# Side-chain changes in a nanobody against a polyketide cyclase

The starting design is a 118-residue nanobody (VHH) modelled against a polyketide cyclase from Bacilli.

Target sequence: MKFSFEVEAELTPQQIWPYYAEVNNWYKWEDDLQQISLDGQFKTGTVGKMTLAGQPPMNFTLTSVKDNEHFTDETTIPGVGTISFHHELKDLGTKTRIRHSIEFTPTDRKENVEDSRFLAGIFSDVPAAVFALIEAVR

Starting design: QVQLVESGGGMVQPGGSLRLSCAASGFSLSDYDMSWVRRAPGKGPEWVSTILAYGGYINYADSVKGRFTISRDNAKNTLYLQMNSLKPEDTALYYCAAHPFFRPLKHWGQGTQVTVSS

Predicted starting complex, target first:
């Protein structure tokens, strides 16, 4: 199950990409971020950790990275499922299409309507985060 | 009106136990992930424990694991924290919070004071 938000902005992928690849820039567009670190370069396979205010630290893995095009970070909740956060940039010439998506894959079962409510809660801040990213890049 | 009200704090000796309650009104506690967060004097918020709305997954800070137990009673719309083997470093204002999974806190109470001293 996947929820997506996309918008076109008058920015280049090269202007936006540093705000993904340099994780210390995530403070500028991820609300309530208290801590972020990577155990390596911003590349496929690298593990990181992030903490939101008043919540547990969460480990994530960069499962797909292509410079100036997309990246995905992934978090697994034991016994529940896996959440993938997709970030995509499509160069349209004078504009770039920015798409952020959240995908949930339940462990050892088919998805159901409760999964959609769960995912909708996580997705609720995604449009605001995309607009914050655009403002931070400008 | 949305409200979370904590209770059950107090003064206790090291090694003692307390049970905290967090009563929710104006919303269904079962619709949110619920967390206990504590704030010691002069320090920032420290996460203690979370119980997910979805799937019932429970997690604890390393500093309290094995000593604290989070639970919820959806019929009473109440969250609990059983605190055993209390230590002086557990002294803090304890508050509960409601939030979507891995998203900013949405509602929180004013807290209940726990003081652990000999």
């Amino acid at each position: 199950m996947k929820f997506s938000f996309e918008v076109e902005a008058e920015l280049t992928p090269q202007q936006i990409w540093p705000y993904y690849a340099e994780v210390n820039n995530w403070y500028k567009w991820e609300d309530d971020l208290q801590q972020i670190s990577l155990d390596g370069q911003f590349k496929t396979g690298t593990v990181g950790k992030m903490t939101l205010a008043g919540q547990p630290p969460m480990n994530f893995t960069l499962t797909s990275v292509k410079d100036n095009e997309h990246f995905t970070d992934e978090t697994t909740i034991p016994g529940v499922g896996t959440i993938s956060f997709h970030h995509e940039l499509k160069d349209l010439g004078t504009k770039t299409r920015i798409r952020h998506s959240i995908e949930f894959t339940p462990t050892d079962r088919k998805e159901n309507v409760e999964d959609s409510r769960f995912l909708a809660g996580i997705f609720s801040d995604v449009p605001a985060a995309v607009f914050a990213l655009i403002e931070a890049v400008r | 009106q949305v409200q979370l009200v904590e209770s059950g704090g107090g003064m206790v000796q090291p090694g003692g136990s307390l049970r905290l309650s967090c009563a929710a009104s104006g919303f269904s506690l079962s619709d949110y992930d619920m967390s206990w967060v504590r704030r010691a004097p002069g320090k920032g918020p420290e996460w203690v424990s979370t119980i997910l709305a979805y799937g019932g997954y429970i997690n604890y800070a390393d500093s309290v694991k094995g000593r604290f137990t989070i639970s919820r009673d959806n019929a009473k719309n109440t969250l609990y924290l059983q605190m055993n083997s209390l230590k002086p470093e557990d002294t803090a204002l304890y508050y509960c919070a409601a939030h979507p999974f891995f998203r900013p806190l949405k509602h929180w109470g004013q807290g209940t004071q726990v003081t652990v001293s000999s």

The binder's CDR3 sets F101 and F102 against a hydrophobic patch around target M58. In CDR2, Y54 meets the target helix carrying D115 and F118, while framework residues V37 and W47 rest on the target's G54–P56 loop. Numbering is sequential along each chain and follows no antibody scheme. All structures and binding outcomes here are computed, not measured.

## 1. Y54N

Binder Y54 packs against target V80, F104, E114, D115 and F118, and hydrogen-bonds to R109 and D115. With Y54N in place, the binder is predicted to hold the target more loosely, so the starting design remains the current lead. No reliable pose emerges, but asparagine is probably too short to replace both the ring's packing and the hydrogen bonds.

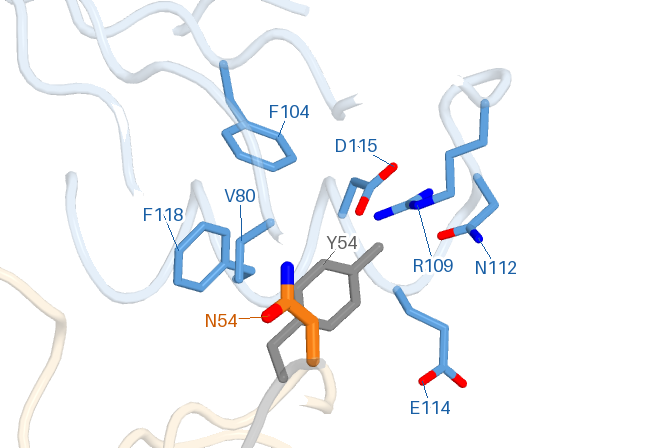
Y54N near target R109, D115 and F118, with the old side chain gray, the new one orange and target residues blue. The close-ups each come from a single predicted structure, whose polar contacts are dashed; some don't hold up in repeat predictions, and the text doesn't count them.

## 2. H99T/F102H

Binder H99 lies against target Q55, and F102 against target M50, L52 and M58. The predicted effect of H99T/F102H on binding is negative, and the pair is dropped. The pose is uncertain. A polar histidine may suit the hydrophobic patch poorly, although neither change can be blamed separately.

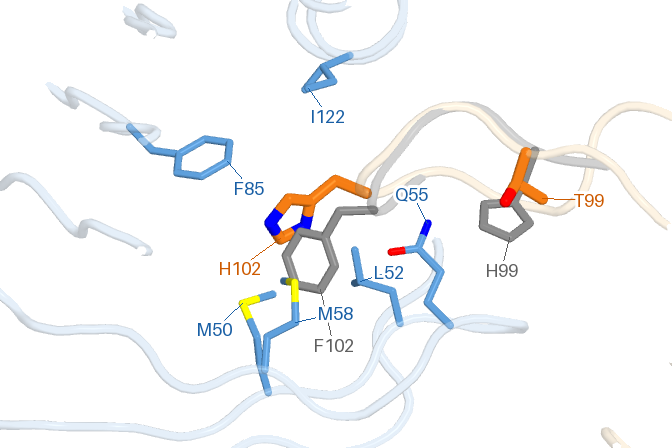
H99T/F102H with target M50, L52, Q55 and M58.

## 3. F101E

Binder F101 touches target M58, I77, I83, F118 and I122. All told, the F101E candidate is expected to bind more weakly and is set aside. Its contacts cannot be assigned, but burying a carboxylate among nonpolar side chains is likely to be costly.

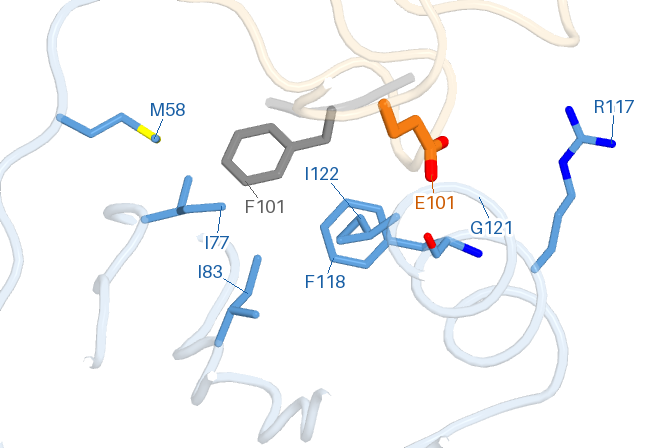
F101E among target M58, I77, I83, F118 and I122.

## 4. R103N

Binder R103 forms a salt bridge with target D125, leans on I122 and hydrogen-bonds to Q55 through its own backbone. Once R103N is made, the binder is predicted to bind more tightly, and this candidate becomes the current lead.

N103 keeps the Q55 bond and adds hydrogen bonds to target S124 and the backbone of G121, I122 and D125. A short amide seems to suit this stretch of helix better than a long cation. Nearby, binder F102 gains a backbone bond to target Q55, W47 reaches target P57, and F101 trades target I83, F118 and I122 for P56.

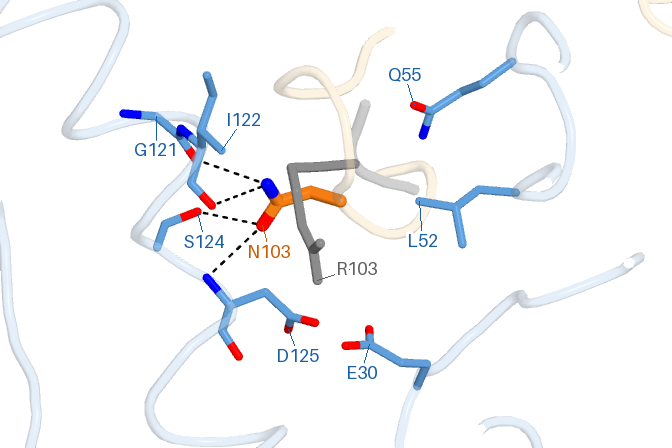
R103N beside target Q55, G121, I122, S124 and D125.

## 5. H99F

H99F replaces the binder imidazole lying against target Q55 with a phenyl ring. Its computed effect on binding is strongly negative, and the current lead keeps histidine. The larger ring may not fit CDR3 as it stands, but without a dependable pose the cause is unclear.

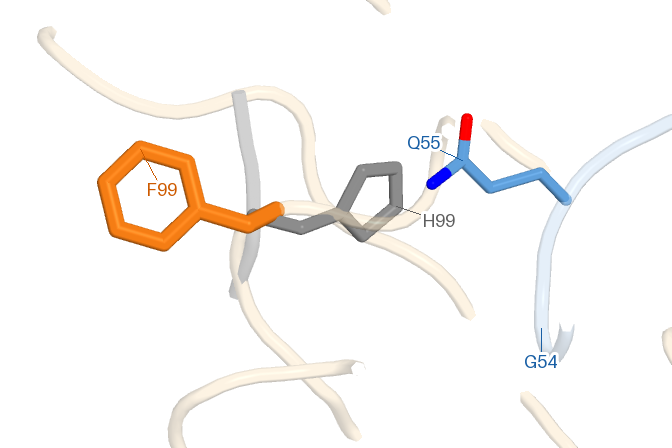
H99F overlaid on the earlier design's pose, with target G54 and Q55.

## 6. Y57F

Binder Y57 rests on target I77, P78 and V80. Overall, the Y57F candidate is predicted to bind far more weakly and is dropped. Its placement is uncertain, and the earlier packing contacts do not explain why losing a hydroxyl costs so much.

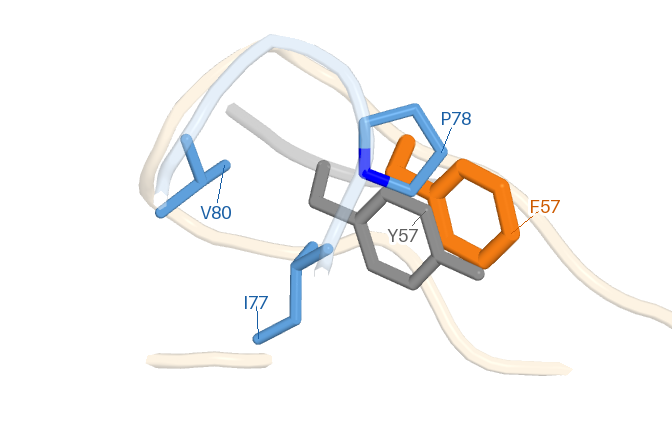
Y57F next to target I77, P78 and V80.

## 7. L52M

Binder L52 contacts target I77 and F118. With L52M in place, the binder is expected to bind about as before, and the current lead stays. Methionine reaches the same residues, suggesting that either hydrophobic side chain serves.

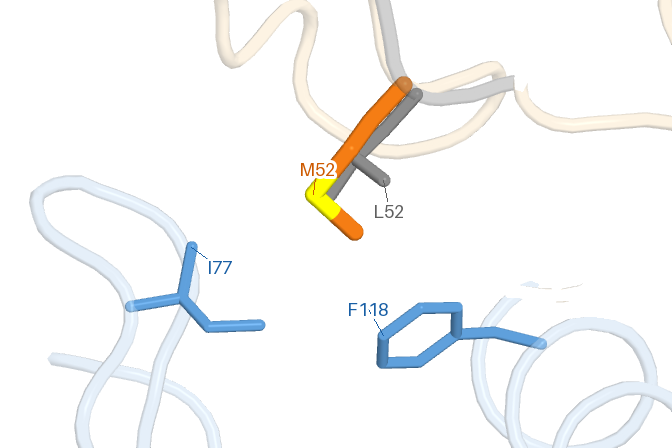
Binder L52M with target I77 and F118.

## 8. F102G

In the current lead, F102 nestles among target M58, T75, I83, F85 and I122, with its backbone bonded to Q55. The predicted effect of F102G on binding is strongly negative, so phenylalanine stays. No trustworthy pose results; glycine presumably leaves the pocket empty and loosens the loop.

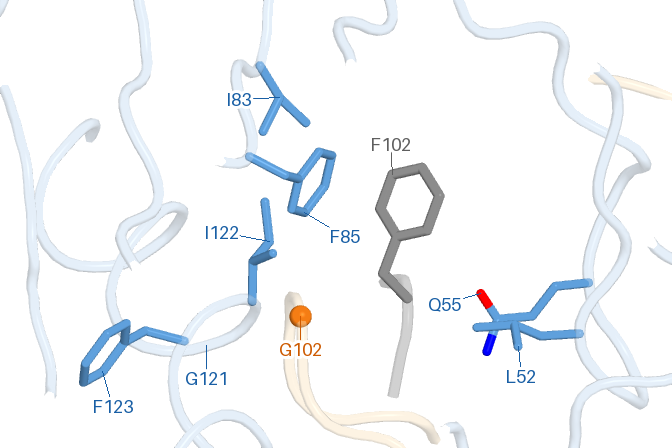
F102G overlaid on the earlier design's pose, with target Q55, I83, F85 and I122.

## 9. P100G

Binder P100 sits against target G121. All told, the P100G candidate is computed to bind far more weakly and is discarded. Its contacts are unresolved, but glycine offers no side chain to cover the helix and may make CDR3 too flexible.

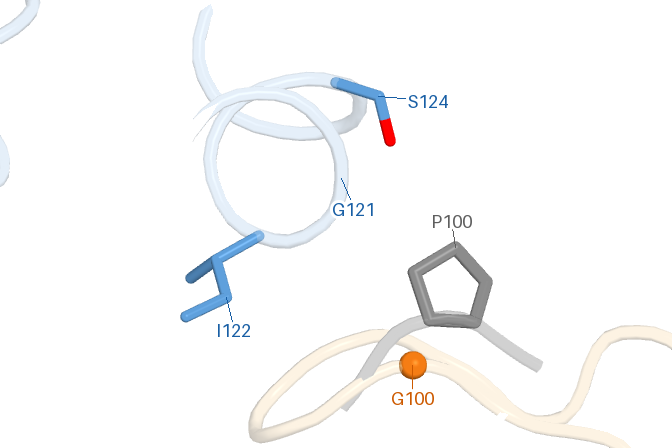
P100G near target G121, I122 and S124.

## 10. G55K

Binder G55 only grazes target V80. Once G55K is made, the binder is predicted to bind more loosely, and glycine is retained. The pose is unreliable, and so light a contact explains little. Lysine may crowd the interface or strain the CDR2 turn.

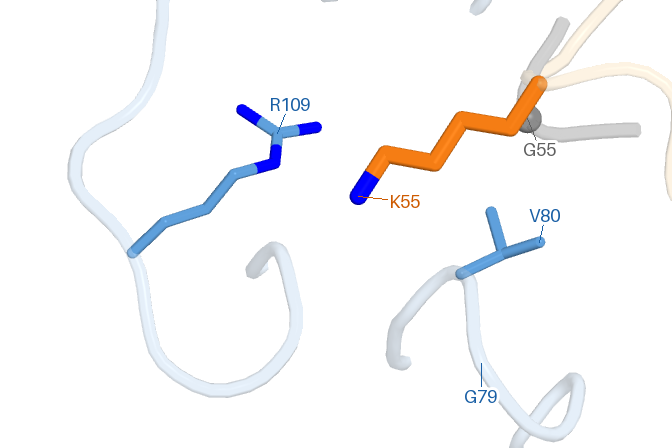
G55K overlaid on the earlier design's pose, with target G79, V80 and R109.

## 11. L105V

Binder L105 hydrogen-bonds through its backbone to target D32. The modelled effect of L105V on binding is positive, and the change joins R103N in the current lead. V105 keeps that bond, while binder F101 loses contact with target M58. These contacts do not explain the gain, though a β-branched residue might steady the loop.

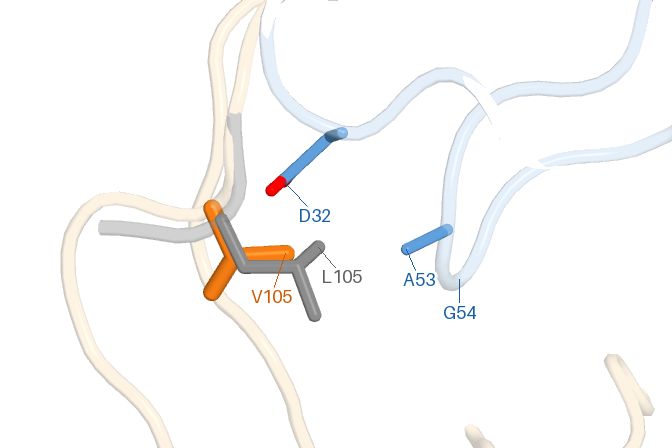
L105V beside target D32, A53 and G54.

## 12. P100I/F101L

Binder P100 touches target G121, and F101 now touches target P56 and I77. Taken together, P100I/F101L is predicted to make binding far stronger, and both changes enter the current lead.

I100 covers target G121 and I122, and L101 meets target M58 and I77. Binder Y57 picks up target P78, binder L52 leaves target F118, and N103 loses its bond to target G121 and its packing against I122. The aliphatic pair may fit this hydrophobic surface better, but their contributions cannot be separated.

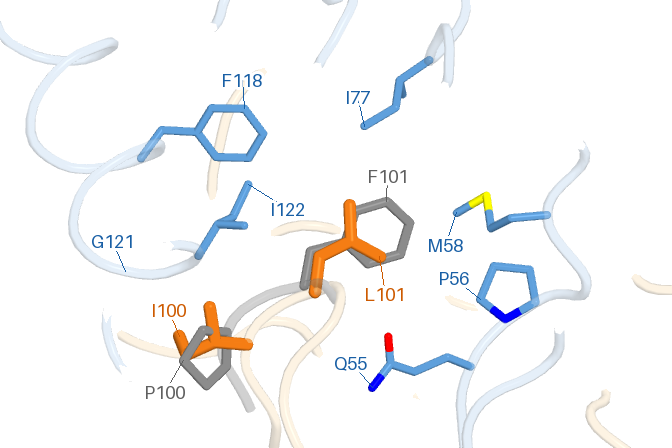
P100I/F101L with target P56, M58, I77, G121 and I122.

## 13. F102W

F102W enlarges the binder ring that sits among target M58, T75, I83, F85 and I122. With this change, the binder is expected to bind more loosely, so the current lead stands. Tryptophan keeps those contacts and adds target L52 and I77, and binder Y54 gains target V80, but I100 loses target I122. The indole may be too bulky: touching more residues need not mean fitting better.

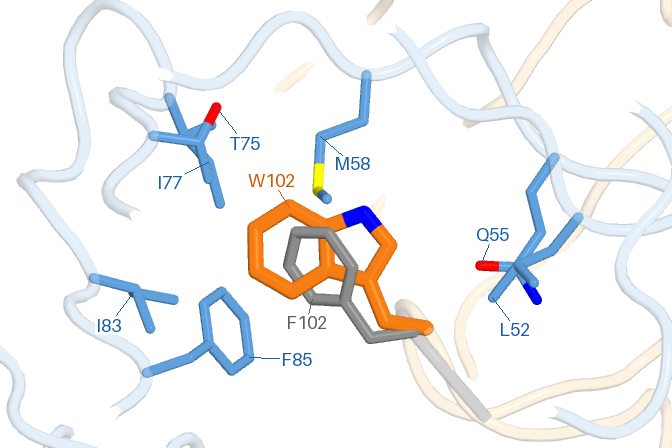
F102W among target L52, M58, T75, I77, I83 and F85.

## 14. N59S

Binder N59 makes only glancing contact with target P56. The predicted effect of N59S on binding is roughly neutral, and it is not carried forward. Serine brushes P56 just as lightly, so neither polar side chain appears to contribute much.

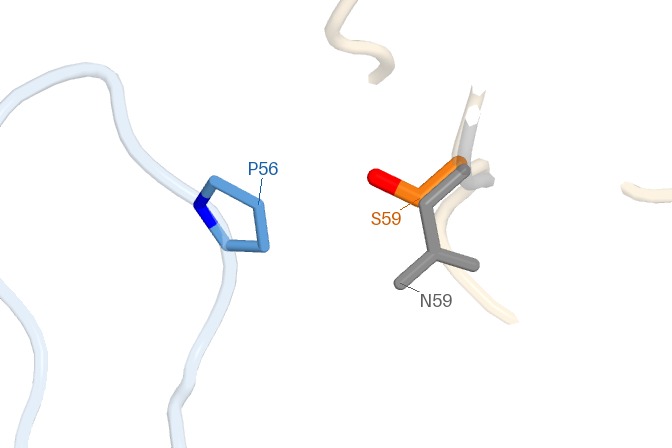
N59S next to target P56.

## 15. N103S

Binder N103 hydrogen-bonds to target Q55, S124 and the backbone of I122 and D125. All told, the N103S candidate is predicted to bind more weakly, and asparagine stays. Only the bond from the binder's backbone to Q55 survives, probably because serine is too short to reach the helix.

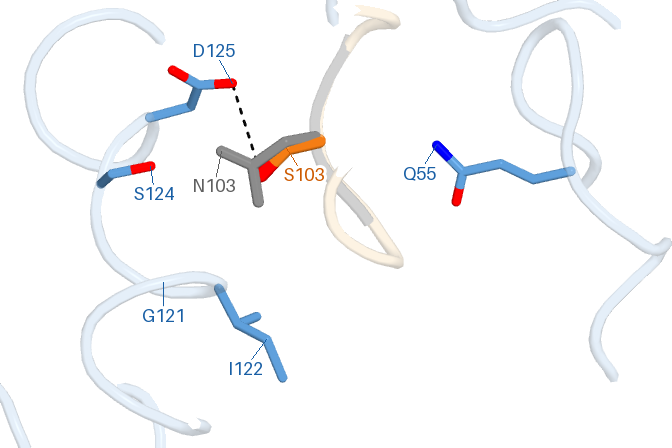
N103S with target Q55, I122, S124 and D125.

## 16. N59P

N59P puts proline where the binder's asparagine skims target P56. Once it is in place, the binder is predicted to bind more tightly, and the candidate becomes the current lead. P59 now packs against target P56. Its nonpolar ring seems to supply a contact that asparagine and serine hardly make.

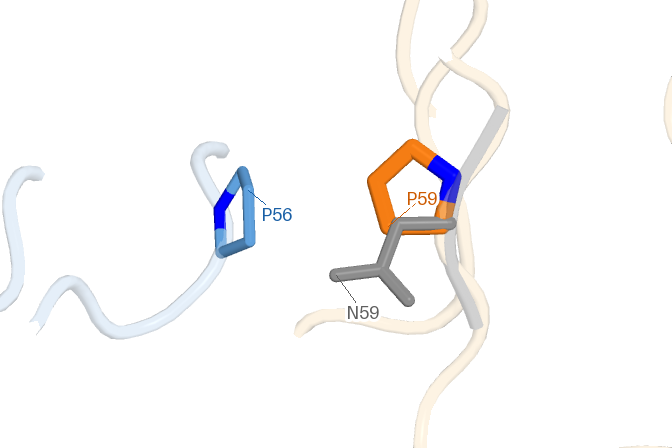
N59P beside target P56.

## 17. H99F

Binder H99 still lies against target Q55, and H99F is now made on a lead that has acquired L105V, P100I/F101L and N59P since candidate 5. Its computed effect on binding is positive, and the change is kept.

F99 stays against target Q55. Binder T50 gains target P56 and F102 gains target L52, while I100 loses target I122 and L101 loses target I77. The same change fared far worse earlier, so the intervening changes probably let the loop accommodate the ring, though which of them matters is unknown.

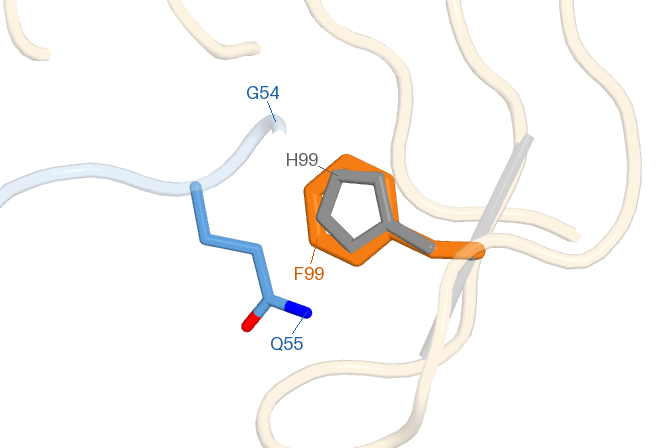
H99F with target G54 and Q55.

## The resulting design and what the target favors

The best design overall is candidate 17, which carries N59P/H99F/P100I/F101L/R103N/L105V. It is predicted to bind far better than the start, with a confidently modelled interface.

Final sequence: QVQLVESGGGMVQPGGSLRLSCAASGFSLSDYDMSWVRRAPGKGPEWVSTILAYGGYIPYADSVKGRFTISRDNAKNTLYLQMNSLKPEDTALYYCAAFILFNPVKHWGQGTQVTVSS

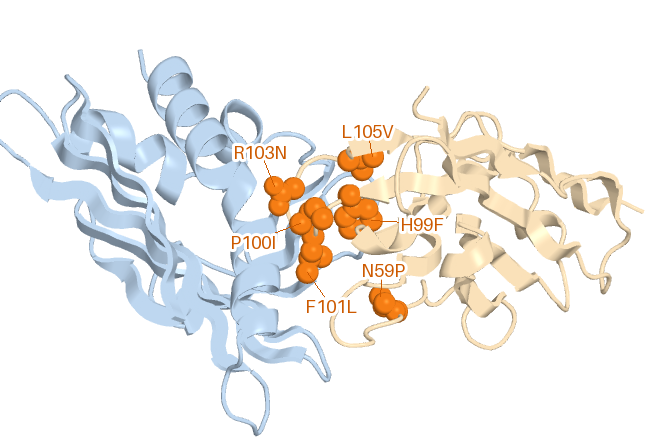
The whole final complex, with the target pale blue, the binder pale orange and side chains that differ from the start as orange spheres.

The predictions favor a CDR3 that combines fitted hydrophobic packing with short-range hydrogen bonds. Phenylalanine at binder position 102 suits the pocket lined by target M58, I83, F85 and I122 better than glycine or tryptophan. Asparagine at 103 bonds to the target's G121–D125 stretch and outperforms arginine and serine. Isoleucine and leucine are favored as a pair at 100 and 101, as is valine at 105. Phenylalanine at 99 is favored only in the later background.

In CDR2, the predictions favor tyrosines at 54 and 57, glycine at 55, leucine or methionine at 52, and proline at 59 against target P56. They argue against glycine at 100 or 102, a negative charge at 101, lysine at 55, and trimming either tyrosine.